Engineer: The target is a death-on-curing family toxin from a type II toxin-antitoxin system of an unclassified Coraliomargarita. The site spans helices and adjoining loops.

Target sequence: MDEPLFLRVEDVEKLHTMSLQRFGGSEGLRDRNAFESAVHHPKNIFCYDQGDLFDMAAAYCVHIAQAQAFLDGNKRTGAASAIVFLDANGYPITGDSMRIHEALIAVATGEMDRAGVAALLRELTA

Starting nanobody, numbered sequentially: QVQLQQSGGGLVQAGGSLRLSCAASGRTSDIRATGWFRQAPGKEREFVGGIYPRGGRTTYADSVRGRFTISRDDAKATVYLQMNSLKPEDTAVYYCATSSGLYLRFSGGEDFIWGQGTQVTVSS

The two are predicted to dock like this:
């Protein structure tokens, strides 16, 4: 596949700021290295794992949420990043995006893995 | 700095076509996305569609998909909105805007660079 348009660290920081402005929470980034690593993870999937766009979008979702690099809004920022990535690459979300947040809770409890998030994202863009 | 100059627009009968232009000048290398937005009287501004520099990928709001086409001429640093099969509901002021990120329809636009706007009126 052709190389996707990837989010930069700055894009994700902006999505976090917008999420806090809309839904509240405390600003703050306590671990820049963890944050940057999470943001770069989807490109590693493209380069090394032969994953598709939904695997990459799930990586934005899961790894940003689990990095816990921000004081607040980690799950919301992960979900927003996946949505923006898919839209920019031709797969706008048409389904209920609140299901992404529920999936991230299930990932945190061990009830779902990244492949499960990728499957959900495919369903929401159909 | 990026500056945007819009051209095109006007009055057209329902079913007709118009082409809008959005010419960018200045530091155009900072642009990562260009979008078209519209605002009808008394309504909030809404996303129409966008184009990304790499690969020319486009995205559209459902209300215009199949009728509107966005294209780019890199040599002229100009983005076009071709509007076909126009309906009275398409009447609005149309704006182009540029972003340094990929979040065209997911932002309030406070950090975009905006064109001056152009009126499109579709009569029945």
């Amino acid at each position: 596949m052709d190389e996707p348009l990837f989010l930069r660290v700055e894009d994700v920081e902006k999505l976090h700021t917008m999420s806090l402005q809309r839904f509240g929470g405390s600003e703050g980034l306590r671990d820049r290295n963890a944050f940057e690593s999470a943001v770069h993870h989807p490109k590693n999937i493209f380069c090394y794992d032969q994953g598709d766009l939904f695997d990459m979008a799930a990586a934005y979702c899961v790894h940003i949420a689990q990095a816990q690099a921000f004081l607040d809004g980690n799950k919301r920022t992960g979900a927003a990043s996946a949505i923006v990535f898919l839209d920019a690459n031709g797969y706008p979300i048409t389904g209920d995006s609140m299901r992404i947040h529920e999936a991230l809770i299930a990932v945190a409890t061990g009830e779902m893995d990244r492949a499960g998030v990728a499957a959900l994202l495919r369903e929401l863009t159909a | 700095q990026v500056q945007l100059q819009q051209s095109g627009g006007g009055l057209v009968q329902a079913g007709g076509s118009l082409r809008l232009s959005c010419a960018a000048s200045g530091r155009t290398s900072d642009i990562r996305a260009t979008g078209w937005f519209r605002q009808a009287p008394g309504k909030e501004r809404e996303f129409v569609g966008g184009i990304y520099p790499r690969g020319g990928r486009t995205t559209y709001a459902d209300s215009v998909r199949g009728r509107f086409t966005i294209s780019r001429d890199d040599a002229k640093a100009t983005v076009y909105l071709q509007m076909n099969s126009l309906k009275p509901e398409d009447t609005a002021v149309y704006y182009c805007a540029t972003s340094s990120g990929l979040y065209l329809r997911f932002s309030g636009g406070e950090d975009f660079i905006w064109g001056q706007g152009t009126q499109v009126t579709v009569s029945s």

Analyst: The structures and binding effects, however plausible, are computed rather than measured. Each step alters the parent, the best binder so far.

Engineer: Would ordering arginine 105 to lysine with serine 107 to arginine give me a better binder?

Analyst: No, a far worse one is predicted. In the parent's CDR3, Arg105 forms a salt bridge with target Asp87, and Ser107 grazes target Met18. The variant has no reliable pose to explain the loss.

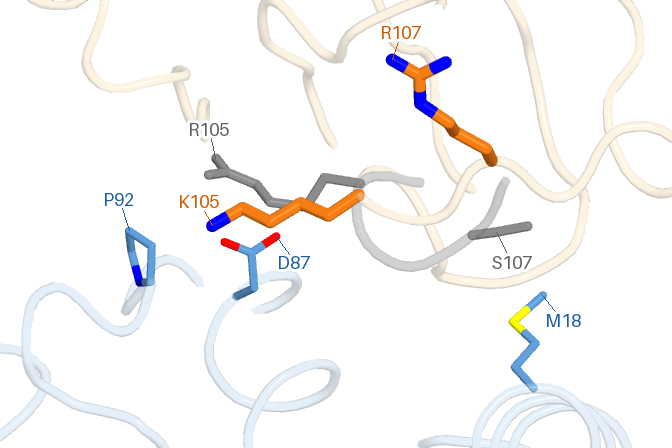
Arginine 105 to lysine and serine 107 to arginine, old side chains gray and new orange, with target Met18 and Asp87 in blue. Here and below, any dashes link polar atoms that lie close in one sampled model; only those that persist from model to model count as bonds in the text.

Engineer: My colleague thinks combining arginine 32 to tyrosine, arginine 54 to asparagine, phenylalanine 106 to tyrosine and serine 107 to threonine weakens binding. True?

Analyst: No, predicted binding is stronger, and this becomes the parent. Tyr106 adds packing against target Leu15 and Ala80, and Thr107 settles against target Met18. In CDR1, Tyr32 removes a positive charge beside target Arg8 but sacrifices a salt bridge to target Asp11. Asn54 in CDR2 still touches target Leu5. Fuller packing may help, though no substitution is isolated.

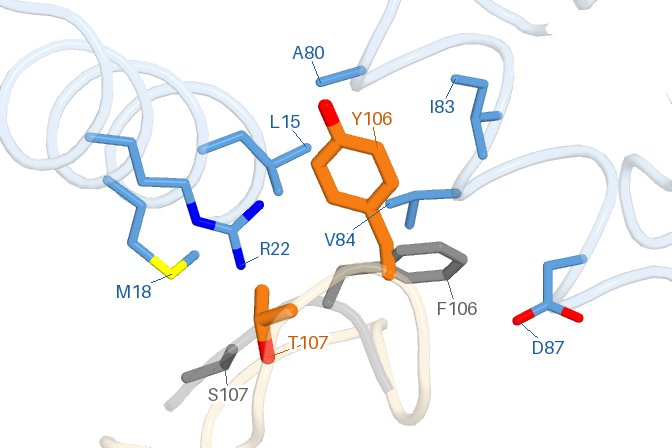
Phenylalanine 106 to tyrosine and serine 107 to threonine, with target Leu15, Met18 and Ala80.

Engineer: Is arginine 57 to proline with threonine 107 to lysine an improvement or a regression?

Analyst: A large predicted regression, without a dependable pose. Proline cannot reproduce Arg57's hydrogen bond from CDR2 to the backbone of target Glu3, and lysine may suit target Met18 less than threonine does.

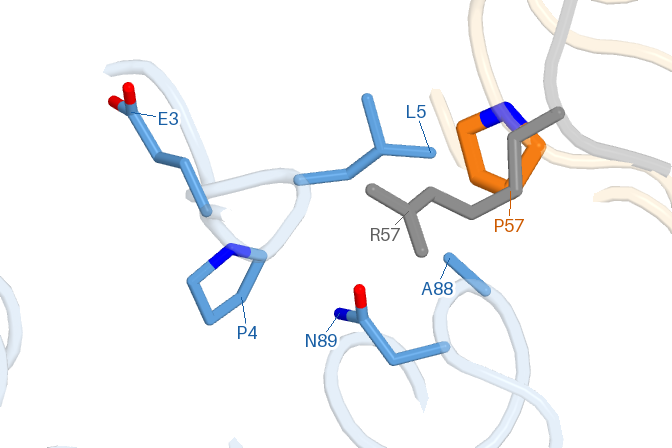
Arginine 57 to proline, overlaid on the parent's pose, with target Glu3 and Leu5.

Engineer: Would glycine 101 to lysine, arginine 105 to lysine, glycine 108 to tyrosine and aspartate 111 to lysine improve my binder?

Analyst: No, expect much weaker binding. The pose is uncertain, but these substitutions add bulk and positive charge where the parent skims target Arg8, Lys14 and Arg22, possibly causing repulsion.

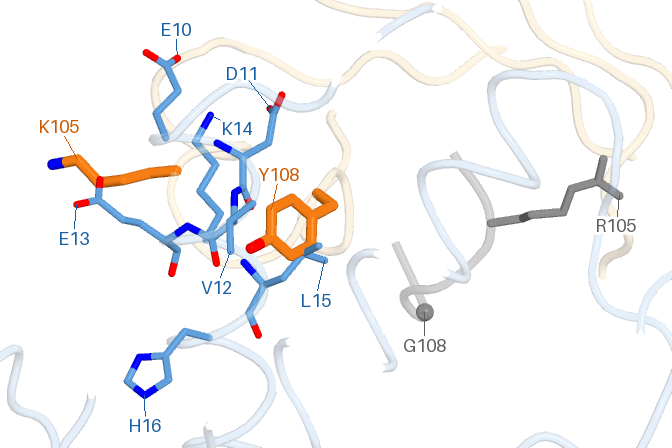
Arginine 105 to lysine and glycine 108 to tyrosine, overlaid on the parent's pose, with target Asp11 and Lys14.

Engineer: Is my colleague right that serine 100 to tyrosine with tyrosine 106 to leucine binds more poorly?

Analyst: Yes, far more poorly in the prediction. Tyr100 loses serine's hydrogen bonds to target Lys14. The smaller Leu106 keeps target Ile83 and Val84 but no longer reaches Leu15 or Ala80.

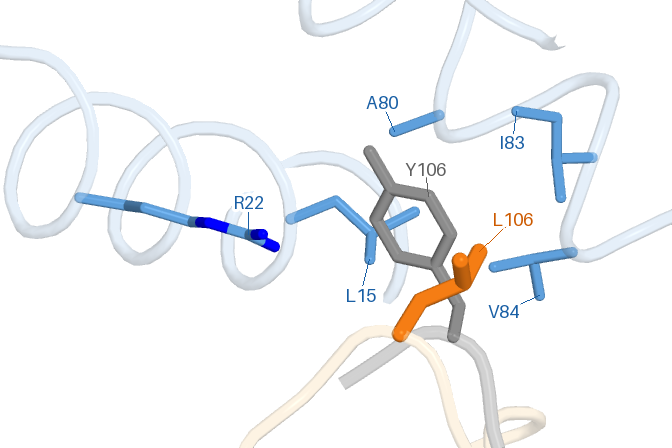
Tyrosine 106 to leucine, with target Leu15, Ala80, Ile83 and Val84.

Engineer: Is arginine 57 to tryptophan with leucine 102 to asparagine a gain or a loss?

Analyst: A large predicted loss, with no trustworthy pose. The parent's Leu102 rests against target Leu5, Leu7 and Ala88, a nonpolar patch that probably suits asparagine poorly. Arg57's hydrogen bond may also be missed.

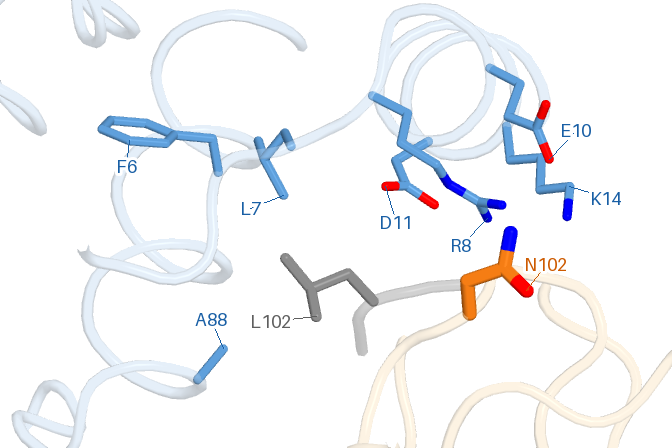
Leucine 102 to asparagine, overlaid on the parent's pose, with target Leu7 and Ala88.

Engineer: Would ordering proline 53 to isoleucine with arginine 57 to serine get me a better binder?

Analyst: Yes, a better one is predicted, and both carry forward. Position 57 switches its hydrogen bond from the backbone of target Glu3 to that of Ala88, while binder Tyr52 and Thr59 gain hydrogen bonds to target Asp87. Ile53, like proline, only brushes target Leu5. The small serine may let CDR2 sit more snugly.

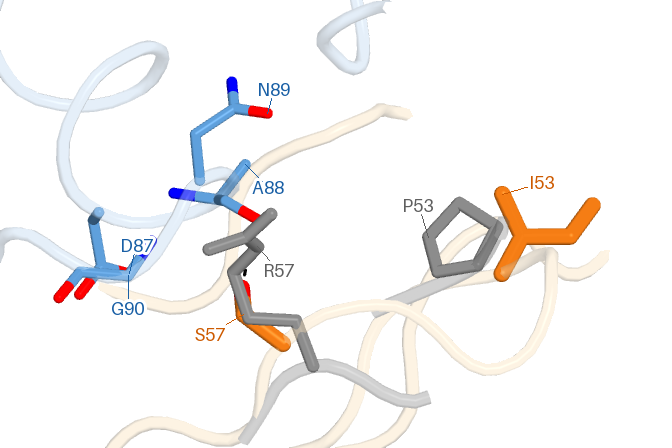
Arginine 57 to serine and proline 53 to isoleucine, the old binder overlaid on the new pose, with target Asp87 and Ala88.

Engineer: My colleague expects weaker binding from tyrosine 106 to tryptophan with glutamate 110 to asparagine. Do you?

Analyst: Yes, it is modelled as far weaker. Tyr106 now hydrogen-bonds to the backbone of target Ile93; tryptophan loses that bond and shifts toward target Leu15 and Met18. Position 110 gives up only marginal contacts.

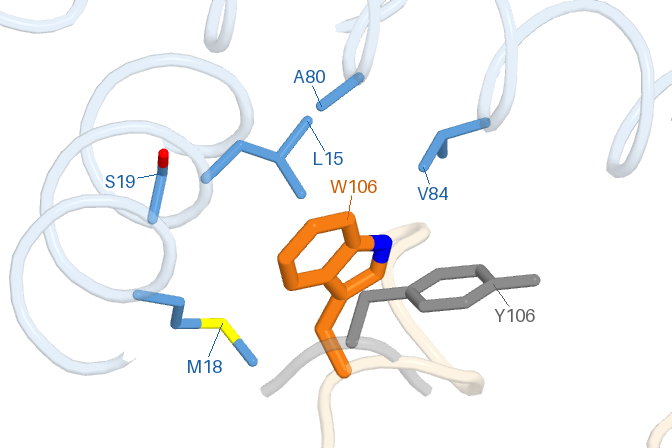
Tyrosine 106 to tryptophan, the old binder overlaid on the new pose, with target Leu15 and Met18.

Engineer: Is tyrosine 32 to arginine with tyrosine 52 to phenylalanine an improvement or a regression?

Analyst: A predicted improvement, and the new parent. Phe52 loses the hydrogen bond to target Asp87 but stays against Leu5 and Ala88, and binder Leu102 regains target Ala88. Arg32 trades a hydrogen bond with target Arg8 for a nearby like charge, so the contacts do not readily explain the gain.

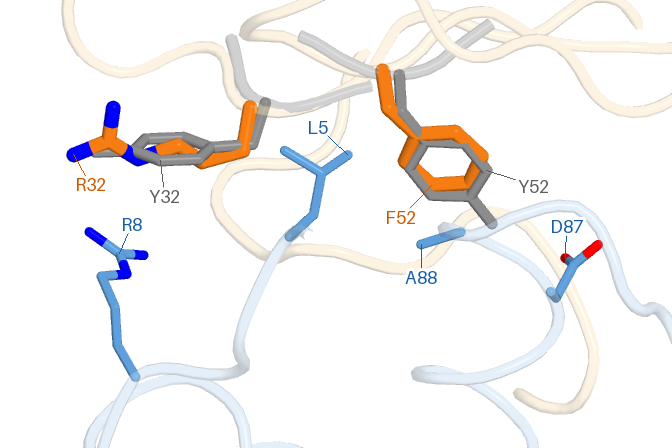
Tyrosine 52 to phenylalanine and tyrosine 32 to arginine, with target Leu5, Arg8 and Ala88.

Engineer: Would serine 100 to arginine with tyrosine 106 to tryptophan bind better?

Analyst: No, far worse, as computed. Arg100 loses the hydrogen bonds to target Arg8 and Lys14, and Trp106 loses the one to target Ile93. A new salt bridge from binder Glu110 to target Lys14 apparently cannot compensate.

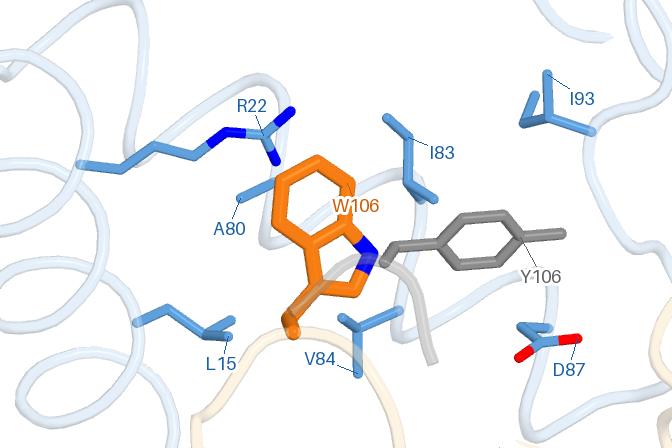
Tyrosine 106 to tryptophan, with target Ile83, Val84 and Ile93.

Engineer: Does asparagine 54 to threonine with tyrosine 106 to methionine weaken binding, as my colleague suspects?

Analyst: Yes, predicted binding falls sharply. Thr54 packs more closely against target Leu5. Met106 retains target Ile83 and Val84 but loses Asp87 and Ile93, suggesting that nonpolar contact alone is insufficient here.

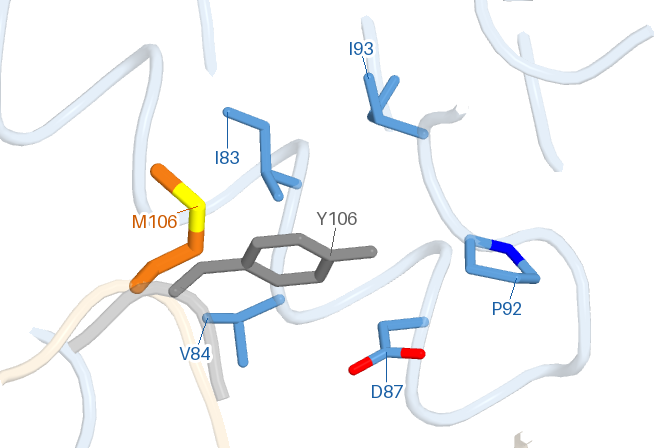
Tyrosine 106 to methionine, with target Ile83, Asp87 and Ile93.

Engineer: Together, do phenylalanine 52 to tyrosine, asparagine 54 to arginine, tyrosine 106 to glycine and threonine 107 to glycine help or hurt?

Analyst: They hurt predicted binding greatly. Tyr52 preserves its packing and Arg54 gains a hydrogen bond to the backbone of target Glu3. The glycines, however, make no lasting contact, which probably outweighs that gain.

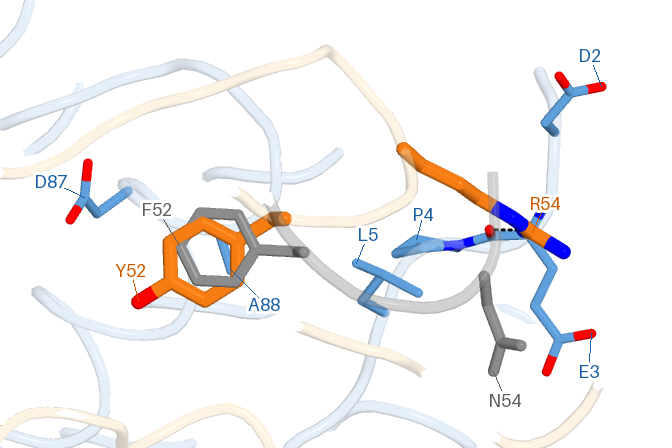
Phenylalanine 52 to tyrosine and asparagine 54 to arginine, with target Glu3, Leu5 and Ala88.

Engineer: Would ordering phenylalanine 52 to tyrosine with tyrosine 103 to glutamine give me a better binder?

Analyst: No, a much worse one is expected. Tyr103's broad ring lies across target Asp11, Lys14, Leu15, Met18 and Val84, whereas glutamine keeps only Leu15. Tyr52's restored hydrogen bond to target Asp87 seems a poor exchange.

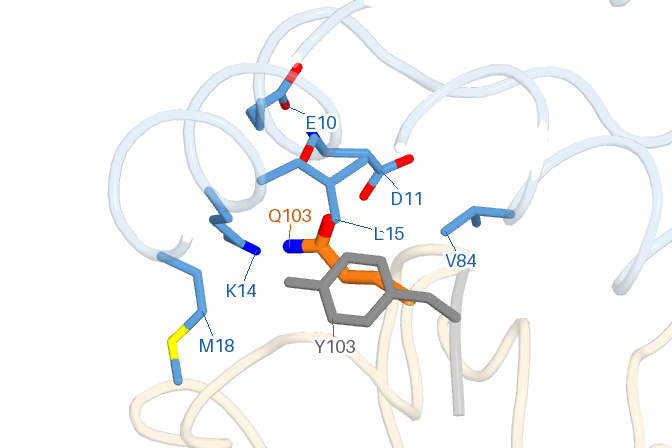
Tyrosine 103 to glutamine, with target Lys14, Leu15, Met18 and Val84.

Engineer: My colleague thinks arginine 32 to glutamine with threonine 59 to arginine binds more poorly. Your opinion?

Analyst: The prediction agrees, by a wide margin. Gln32 removes the like charge beside target Arg8, but the long Arg59 leaves target Asp87 for Asn89 and Gly90. It also hydrogen-bonds to the backbone of target Ala88, perhaps displacing binder Ser57, which loses its bond there.

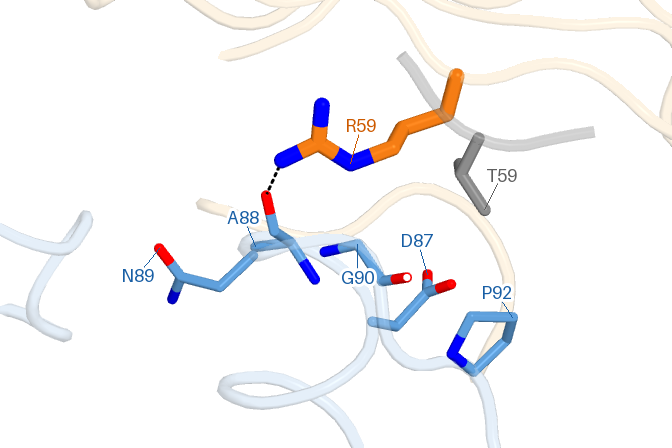
Threonine 59 to arginine, with target Asp87, Ala88 and Asn89.

Engineer: Is serine 100 to tryptophan with tyrosine 103 to phenylalanine an advance or a setback?

Analyst: A large computed setback. Trp100 loses the hydrogen bond to target Lys14, and Phe103 loses contact with target Leu15 and Met18. Either missing hydroxyl could matter, as could tryptophan's bulk.

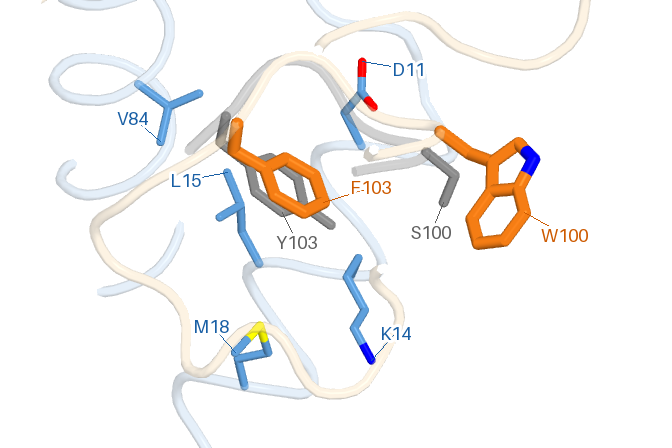
Tyrosine 103 to phenylalanine and serine 100 to tryptophan, with target Lys14, Leu15 and Met18.

Engineer: Would glycine 101 to aspartate with leucine 102 to asparagine improve on the parent?

Analyst: No, predicted binding is far weaker. Asp101 forms salt bridges with target Arg8 and Lys14 but sits near the negative Asp11. Asn102 gains hydrogen bonds while abandoning target Leu7 and Ala88. These polar contacts probably cannot replace leucine's hydrophobic packing.

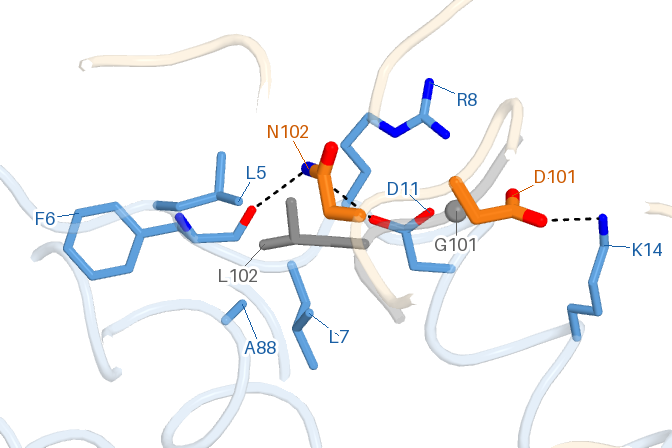
Leucine 102 to asparagine and glycine 101 to aspartate, with target Leu7, Arg8, Asp11 and Lys14.

Engineer: Is serine 100 to asparagine with aspartate 111 to tyrosine weaker, as my colleague believes?

Analyst: Yes, much weaker, as modelled. Tyr111 keeps target Met18 and adds Lys14 packing and a hydrogen bond to Gln21. Asn100 loses serine's hydrogen bond to target Lys14, a possible cause.

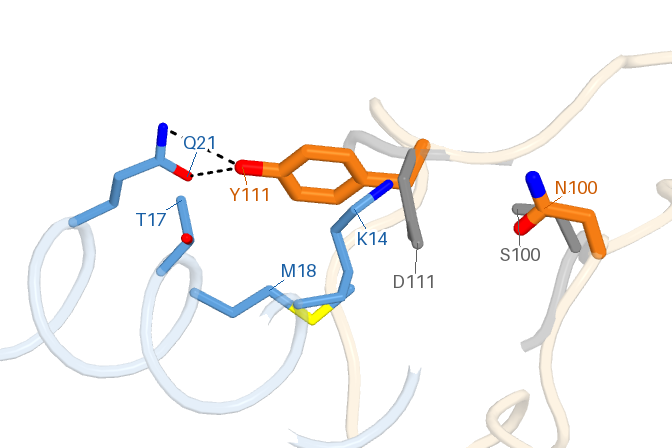
Aspartate 111 to tyrosine and serine 100 to asparagine, with target Lys14, Met18 and Gln21.

Engineer: Is combining tyrosine 103 to phenylalanine, tyrosine 106 to tryptophan, glutamate 110 to arginine and aspartate 111 to valine an improvement or a regression?

Analyst: A large predicted regression. It removes both tyrosine hydroxyls and the acidic side chains resting on target Met18. Without a reliable pose, the cause stays open.

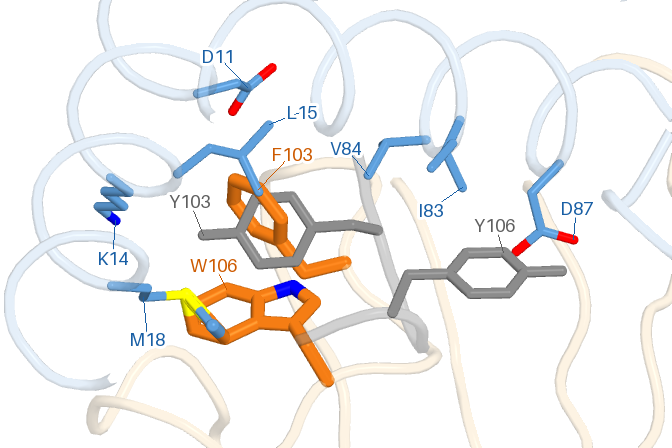
Tyrosine 103 to phenylalanine and tyrosine 106 to tryptophan, with target Met18, Ile83 and Val84.

Engineer: Which design is best overall?

Analyst: The one carrying tyrosine 52 to phenylalanine, proline 53 to isoleucine, arginine 54 to asparagine, arginine 57 to serine, phenylalanine 106 to tyrosine and serine 107 to threonine, with Arg32 restored. It is predicted to bind far better than the start, through a confidently modelled interface.

Its sequence: QVQLQQSGGGLVQAGGSLRLSCAASGRTSDIRATGWFRQAPGKEREFVGGIFINGGSTTYADSVRGRFTISRDDAKATVYLQMNSLKPEDTAVYYCATSSGLYLRYTGGEDFIWGQGTQVTVSS

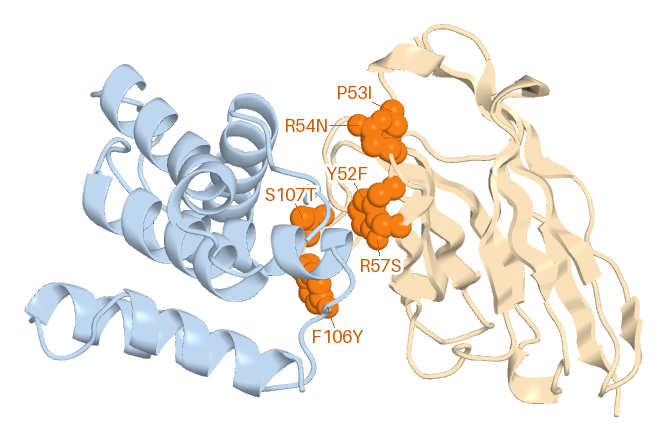
The final complex, target pale blue and binder pale orange, with side chains that differ from the start as orange spheres.

Engineer: What does this target want from a binder?

Analyst: Since substitutions come in groups, individual roles are inferred. In CDR3, the predictions favor a small Ser100 hydrogen-bonding to target Lys14, hydrophobic Leu102 against target Leu5, Leu7 and Ala88, and aromatic Tyr103 across the helical surface. They also favor Arg105 pairing with target Asp87, Thr107 against target Met18, and Tyr106 covering target Ile83 and Val84 while bonding to the Ile93 backbone.

In CDR2, they favor nonpolar Phe52 against target Leu5, with the short, hydroxyl-bearing Ser57 and Thr59 bonding to target Ala88 and Asp87. They disfavor larger residues at binder positions 59 and 100, charge at 101, a polar residue at 102, and replacing either Tyr103 or Tyr106, even when new salt bridges appear elsewhere.